# Tuning a nanobody against a PIN-domain protein

The target, a predicted PIN-domain nuclease from Actinomycetes: MRFLADKNISVRLCDHLRAAGHDAVHVDHVGLYDAGDADLLEHARFDQRVVVSAFTDFGLLLAAQRSYGPSVLLTREISVAPAAVLADYFLAHLDLVAHDLRQGAIVAFGAHGIRVRRLPLG

The starting nanobody: QVQLVESGGGLVQAGDSLRLSCAASGRTSSIYFMAWFRQAPGKEREFVAAIRWSTGKTYYADSVRGRFTISKDNAKNTVNLRMNSLKSEDTAIYYCAALLPLEIVDDDDNFKSFYWGQGTQVTVSS

Co-folded model of the target and the binder:
Amino acid sequence: MRFLADKNISVRLCDHLRAAGHDAVHVDHVGLYDAGDADLLEHARFDQRVVVSAFTDFGLLLAAQRSYGPSVLLTREISVAPAAVLADYFLAHLDLVAHDLRQGAIVAFGAHGIRVRRLPLG
Amino acid sequence: QVQLVESGGGLVQAGDSLRLSCAASGRTSSIYFMAWFRQAPGKEREFVAAIRWSTGKTYYADSVRGRFTISKDNAKNTVNLRMNSLKSEDTAIYYCAALLPLEIVDDDDNFKSFYWGQGTQVTVSS
Repeated sequence: MRFLADKNISVRLCDHLRAAGHDAVHVDHVGLYDAGDADLLEHARFDQRVVVSAFTDFGLLLAAQRSYGPSVLLTREISVAPAAVLADYFLAHLDLVAHDLRQGAIVAFGAHGIRVRRLPLG
Repeated sequence: QVQLVESGGGLVQAGDSLRLSCAASGRTSSIYFMAWFRQAPGKEREFVAAIRWSTGKTYYADSVRGRFTISKDNAKNTVNLRMNSLKSEDTAIYYCAALLPLEIVDDDDNFKSFYWGQGTQVTVSS
């Protein structure tokens, strides 16, 4: 799967995702570190990448745009774990939501389970 | 659904060793990770060590690598943390955590994938 990690995601997490066979890039490595949220979403949509973020769910922007993409994967409350643990846990559950992420969704991995919001919002 | 009880904390001198234990009860057959976190006064809770329950694969924070060892006892549903060469900066409340496999939920579900113990105090004096 193709990912774009926001600046609040460890570069090491991208390394683990790539080691597992995914096409993961970090905003630091593609010149988007200082990009605003709307520009980040547009780049991810154009490049067909799922945005990975710890905090920003992009929901207000995606709702305002009535957008079908990009999909967003949120690592919320579990993001306190180091990158290797987070990657192990994340990759173990990615298949549960892979279809939703390909079709357009905001998916949150949290202490209370996986929540899926299909795009467009509203 | 899962209860965690830590034990083994106490007051020790720098350079000493200490062993913490965490007993899990309830729906323990589905545990994915067992882990230790710690929180020093005035600081955020930080990761210490984790063990993948099914495989025994271990993970450590850089600050404890080579000094701390996480292990499991499947028969007792217990995770242990052996802490060697303790330093004053290891002083903290140590929390056991259990991470269950995630499930897709809606707003009405009472599902919980992350459980915490009450913590055990470790104090390392110079």

The site has two parts. A target helix presents V85, D88, Y89 and H93, and nearby a turn at A111 and H112 leads into a strand carrying I114 and R115. The nanobody's CDR1 and CDR2 loops meet the helix, while its long CDR3 reaches across both parts. Numbering runs sequentially along each chain, with no antibody scheme.

Every structure and outcome here is computed rather than measured. Each mutant is built from, and compared with, the best design so far, called the working design.

## 1. F114V

Can F114V be regarded as good for binding? Yes, it is predicted to help. The CDR3 phenylalanine rests against target A111. Valine keeps that contact and adds a backbone hydrogen bond to the same residue, perhaps because a smaller side chain lets the chains settle closer. The swap joins the working design.

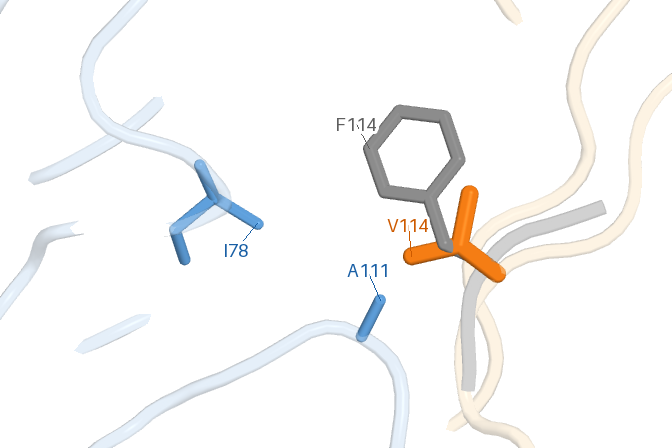
F114V beside target I78 and A111, with the old side chain gray, the new one orange and target residues blue. Only one of the repeated predictions is pictured each time, with dashes for its possible hydrogen bonds; some don't hold up in repeat predictions, and the text doesn't count them.

## 2. Y59P and F111Y

True or false: Y59P with F111Y would outperform the working design. False, it is predicted to fall far behind, with no reliable bound structure. In CDR2, Y59 lies against target A84 and V85 and hydrogen-bonds to D88. Proline has neither its reach nor its hydroxyl. In CDR3, F111 touches target H112 and G113, where an added hydroxyl might not fit. Either swap could be responsible.

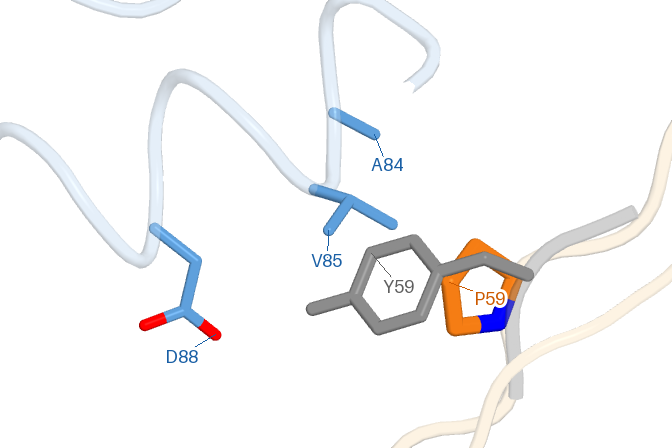
Y59P with target A84, V85 and D88.

## 3. S113P and V114I

If we introduce S113P and V114I, should we expect improvement? No, expect a decline. Binder S113 hydrogen-bonds to the target backbone at G110 and A111. Proline, lacking both a hydroxyl and a backbone NH, only leans on A111. The neighboring isoleucine makes no lasting contact, and binder I104 loses target L96 and V97. Loosening the hold on the turn plausibly costs the most.

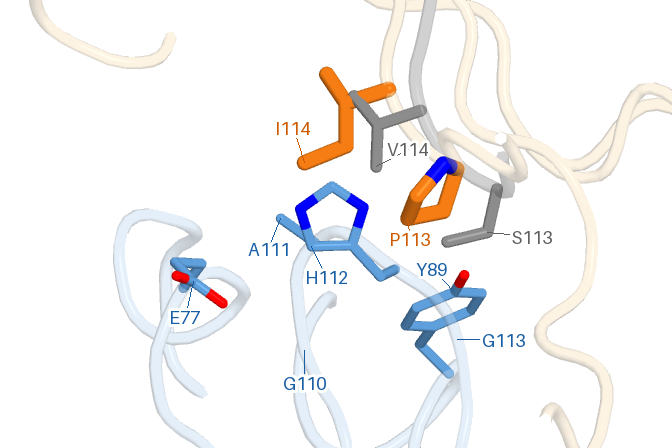
S113P and V114I near target G110, A111, H112 and G113.

## 4. F33I

Does F33I tend to improve or spoil binding? The prediction is that it spoils it. The CDR1 ring covers target V85, D88 and Y89, whereas isoleucine only grazes the first two. Binder F111 gains a backbone hydrogen bond to target H112, but I104 slips off target L96 and V97. A broad, flat side chain seems to fill this spot better than a short, branched one.

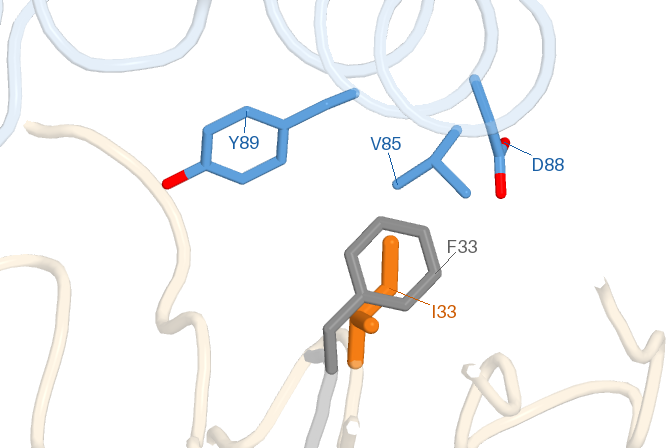
F33I facing target V85, D88 and Y89.

## 5. V105F and D107Q

Is V105F plus D107Q affinity-enhancing, affinity-reducing or neutral? Strongly reducing in the prediction, which finds no convincing complex. Binder V105 pairs its backbone with target I114 and nestles against G113 and R115, while binder D107 forms a salt bridge with R115. Phenylalanine may crowd the strand, and neutral glutamine cannot replace the charge pair, though their effects can't be separated.

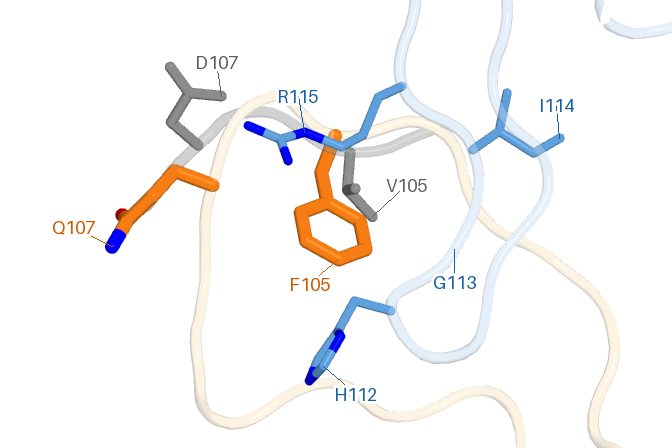
V105F and D107Q along target H112, G113, I114 and R115.

## 6. L102Y and D107G

So if we make L102Y and D107G, does binding go down? Yes, predicted binding drops sharply, and the nanobody's placement becomes uncertain. Binder L102 sits between helix and strand, touching target Y89, H93, F109, G113 and I114. Tyrosine may be too large and polar for that pocket. Glycine, meanwhile, removes the salt bridge to target R115 and could make CDR3 floppier.

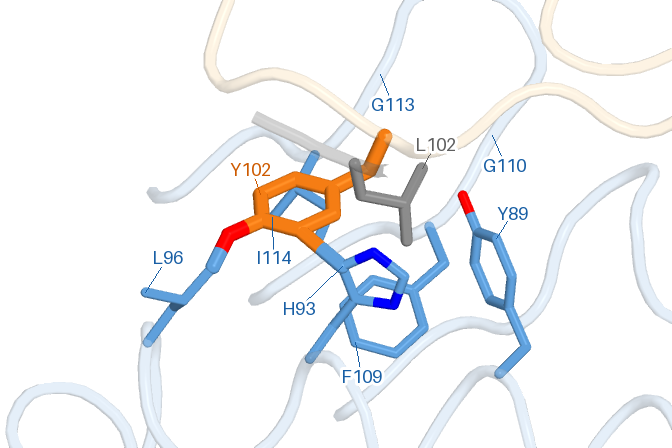
L102Y among target Y89, H93, F109, G113 and I114.

## 7. E103P and S113T

Can E103P with S113T be considered beneficial? No, the pair is predicted to be very harmful, leaving no trustworthy binding arrangement. Binder E103 bonds backbone to backbone with target I114, a strand-like pairing that proline tends to disrupt. Threonine keeps the hydroxyl of binder S113 but brings an extra methyl to the target's turn. Proline is the likelier suspect, though neither swap is tested alone.

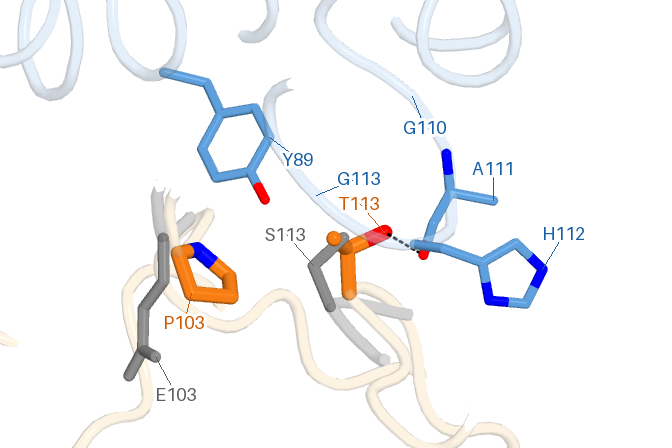
S113T and E103P, with target Y89, G110, A111, H112 and G113.

## 8. L99F and E103R

True or false: L99F with E103R would beat the working design. True, according to the prediction. Phenylalanine lies against target Y89 as leucine does, now offering an aromatic partner. Arginine keeps the backbone bond to target I114, so this position appears to tolerate a charge reversal.

The contacts shift elsewhere. Binder F37, in the framework, reaches target V80, binder I104 trades target L96 for V116, and binder F111 lets go of target H112. It is unclear which swap drives the gain, and both are carried forward.

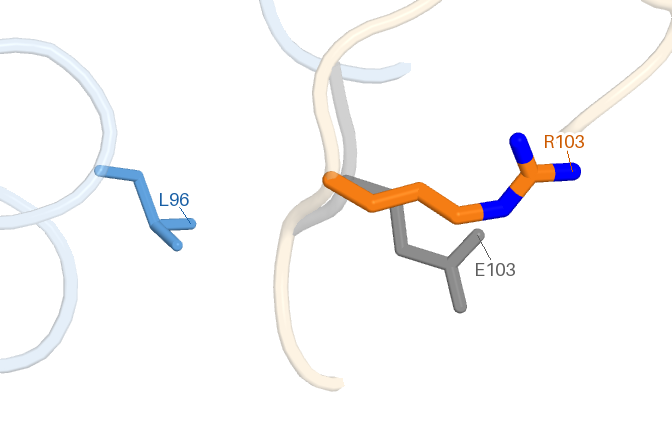
E103R near target L96.

## 9. I104F and F111L

If we introduce I104F and F111L, should the binder improve? No, a decline is expected. Phenylalanine at binder position 104 keeps target V97, I114 and V116 and adds L96. But leucine at 111 loses target G113 and only brushes H112. Binder D106 also loses its backbone bond to target R115, and binder S113 its side-chain bonds to the turn. The extra hydrophobic contact apparently cannot make up for these losses.

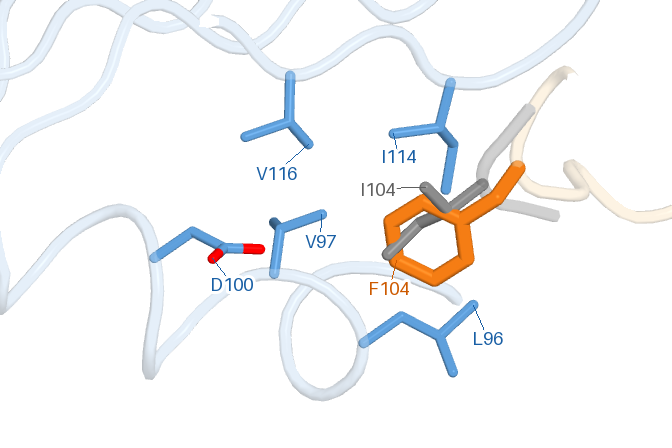
I104F against target L96, V97, D100, I114 and V116.

## 10. R52N and S113L

Would R52N with S113L tend to improve or spoil binding? It is predicted to spoil it badly. In CDR2, R52 forms a salt bridge with target D88, which the short, neutral asparagine hardly reaches. Leucine at binder position 113 keeps the backbone bond to target A111 and packs against I78, Y89 and A111, but gives up serine's side-chain bonds. Binder F99 and V114 lose their contacts too. New hydrophobic packing seems a poor trade for two polar anchors.

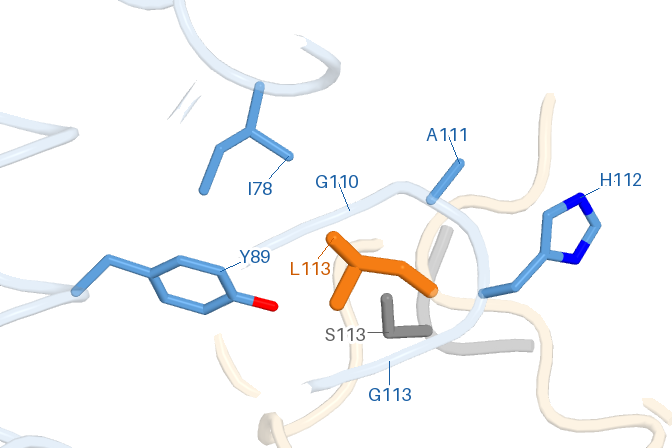
S113L with target I78, Y89, G110 and A111.

## 11. Y59F and F99N

Where do Y59F and F99N belong: affinity-enhancing, affinity-reducing or neutral? Together they are predicted to reduce affinity. Phenylalanine preserves the packing of binder Y59 on target A84, V85 and D88, but has no hydroxyl to bond to D88. Asparagine still touches target Y89, though with a smaller, polar surface. Binder V114 also loses its backbone bond to target A111. Each swap may contribute.

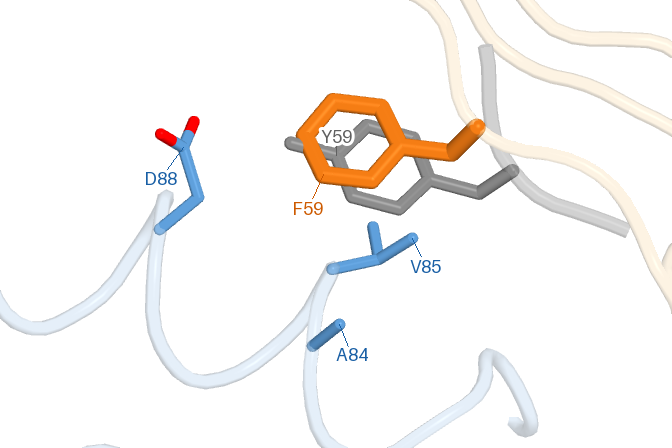
Y59F over target A84, V85 and D88.

## 12. Y32G and F111W

So with Y32G and F111W, does binding go down? Yes, the modelled drop is large. In CDR1, Y32 hydrogen-bonds to target D88 and lies against Y89 and A92, and glycine keeps none of this. Tryptophan, though bigger than binder F111, only skims target H112 and G113. Binder S113 loses its side-chain bonds to the turn, and I104 loses target V97. Both halves of the interface appear to suffer.

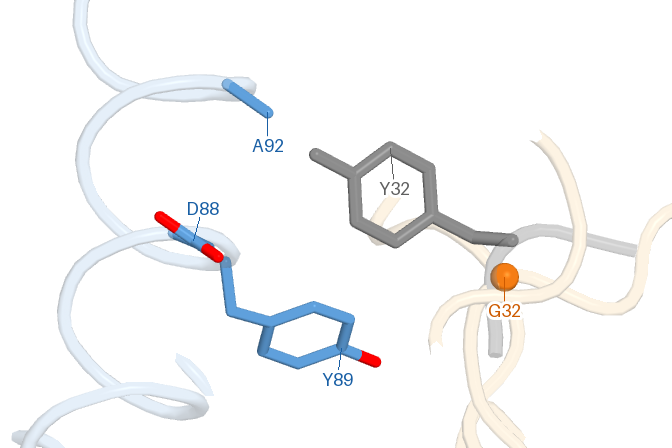
Y32G beside target D88, Y89 and A92.

## 13. F33Y and I104V

Can F33Y with I104V be counted as helpful? No, it is predicted to be far worse. The new tyrosine hydrogen-bonds to target D88 but leaves Y89. Binder Y59 meanwhile loses its own hold on D88, hinting that the two hydroxyls compete, and framework F47 loses target V85. Valine at binder position 104 touches only target I114, apparently too short to reach V97 and V116.

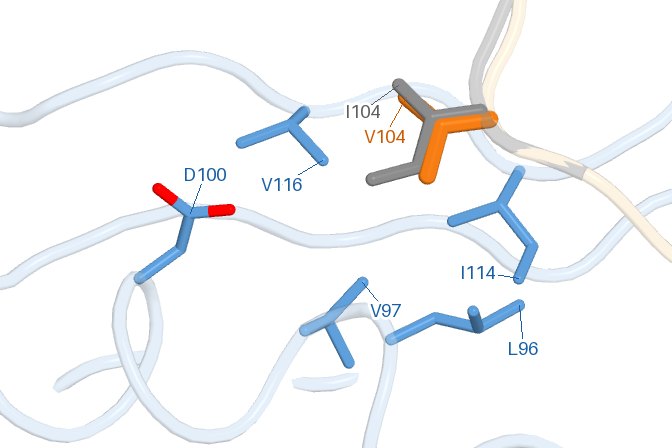
I104V facing target L96, V97, D100, I114 and V116.

## 14. L100V and P101R

True or false: L100V with P101R would outperform the working design. True, it is predicted to come out ahead. The local contacts don't explain why: valine keeps leucine's backbone bond to target Y89, and arginine, like proline, scarcely meets target H93.

Farther along CDR3, S113 gains packing on target A111 and a hydrogen bond to the G113 backbone, while L102 loses target G113 and V114 loses target A111. Replacing a rigid proline may let the loop reseat itself. Both swaps enter the working design.

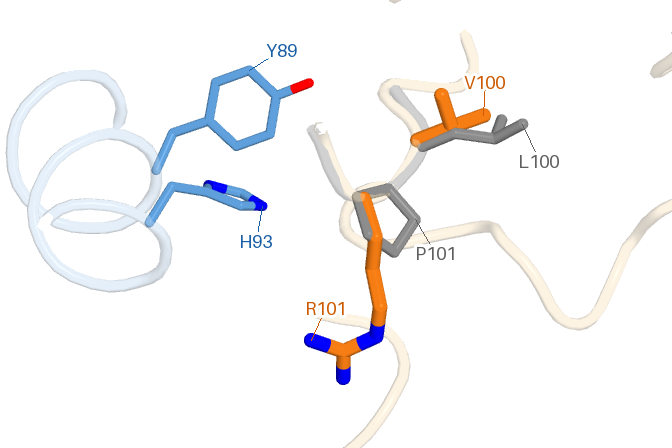
L100V and P101R next to target Y89 and H93.

## 15. Y32K and R101L

If we add Y32K and R101L, should we expect a better binder? No, expect a steep decline, with no dependable model of the complex. Lysine could in principle pair with target D88, but it lacks the ring that binder Y32 lays against target Y89 and A92. Binder R101 has little direct contact to lose, which points toward the tyrosine, although an effect on loop shape remains possible.

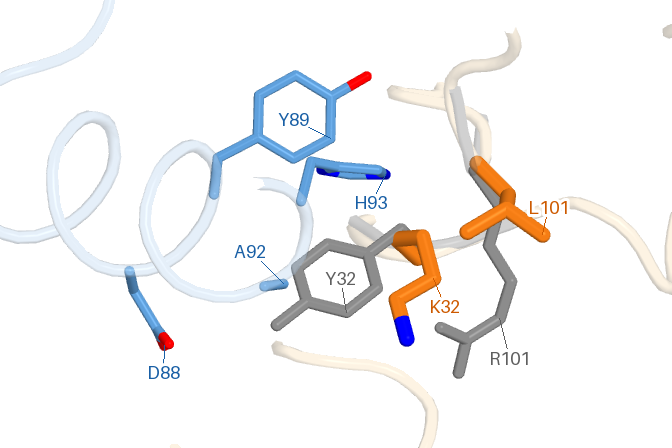
Y32K and R101L with target D88, Y89, A92 and H93.

## 16. D106E and S113D

Do D106E and S113D tend to improve or spoil binding? The prediction has them spoiling it severely. Glutamate preserves the backbone bond from binder position 106 to target R115. Aspartate at 113 keeps its packing and backbone bond with target A111, but loses serine's side-chain bonds to G110, A111 and G113. A likely reason is that a carboxylate cannot donate hydrogen bonds to backbone carbonyls. Binder F47 picks up target A81, evidently too little to compensate.

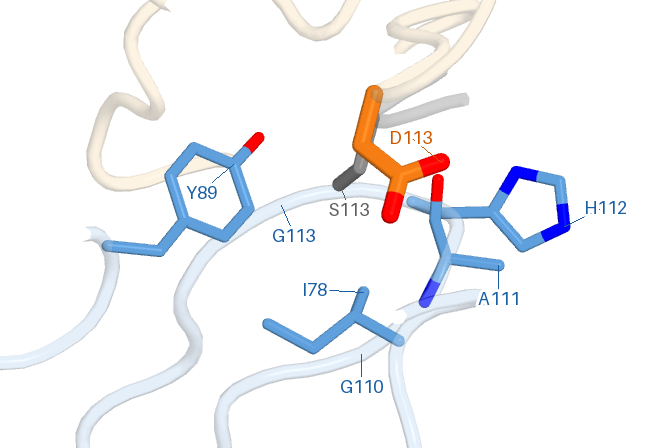
S113D at target G110, A111, H112 and G113.

## What this target wants

The best design is mutant 14, carrying L99F, L100V, P101R, E103R and F114V, all in CDR3. Its modelled interface is confident, and it is predicted to bind far better than the starting nanobody.

Its sequence: QVQLVESGGGLVQAGDSLRLSCAASGRTSSIYFMAWFRQAPGKEREFVAAIRWSTGKTYYADSVRGRFTISKDNAKNTVNLRMNSLKSEDTAIYYCAAFVRLRIVDDDDNFKSVYWGQGTQVTVSS

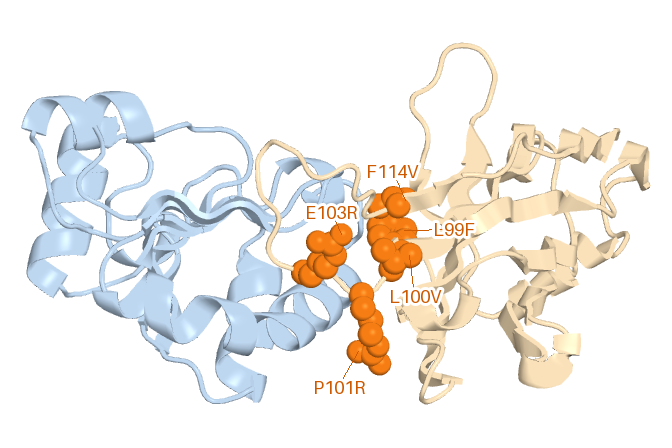
The final complex, with the target pale blue, the binder pale orange and side chains that differ from the start as orange spheres.

Most swaps come in pairs, so preferences at single positions are largely inferences. On the helix, the predictions favor surrounding target D88 with binder Y32, R52 and Y59, which supply two hydroxyls and a positive charge. They also favor a plain aromatic ring at binder position 33, covering target V85 and Y89.

Between helix and strand, they favor medium-sized aliphatic side chains at binder positions 102 and 104. Along the strand, binder positions 103 and 105 need backbones free to pair with target I114, with an acid at 107 facing target R115. At the turn, the favored binder residues are phenylalanine at 111, a small hydrogen-bond donor, serine, at 113, and valine at 114.

The predicted gains come from CDR3 swaps that leave these anchors intact. The things to avoid are proline where the backbone makes hydrogen bonds, extra bulk in snug positions, and giving up a hydroxyl or charge that already has a partner on the target.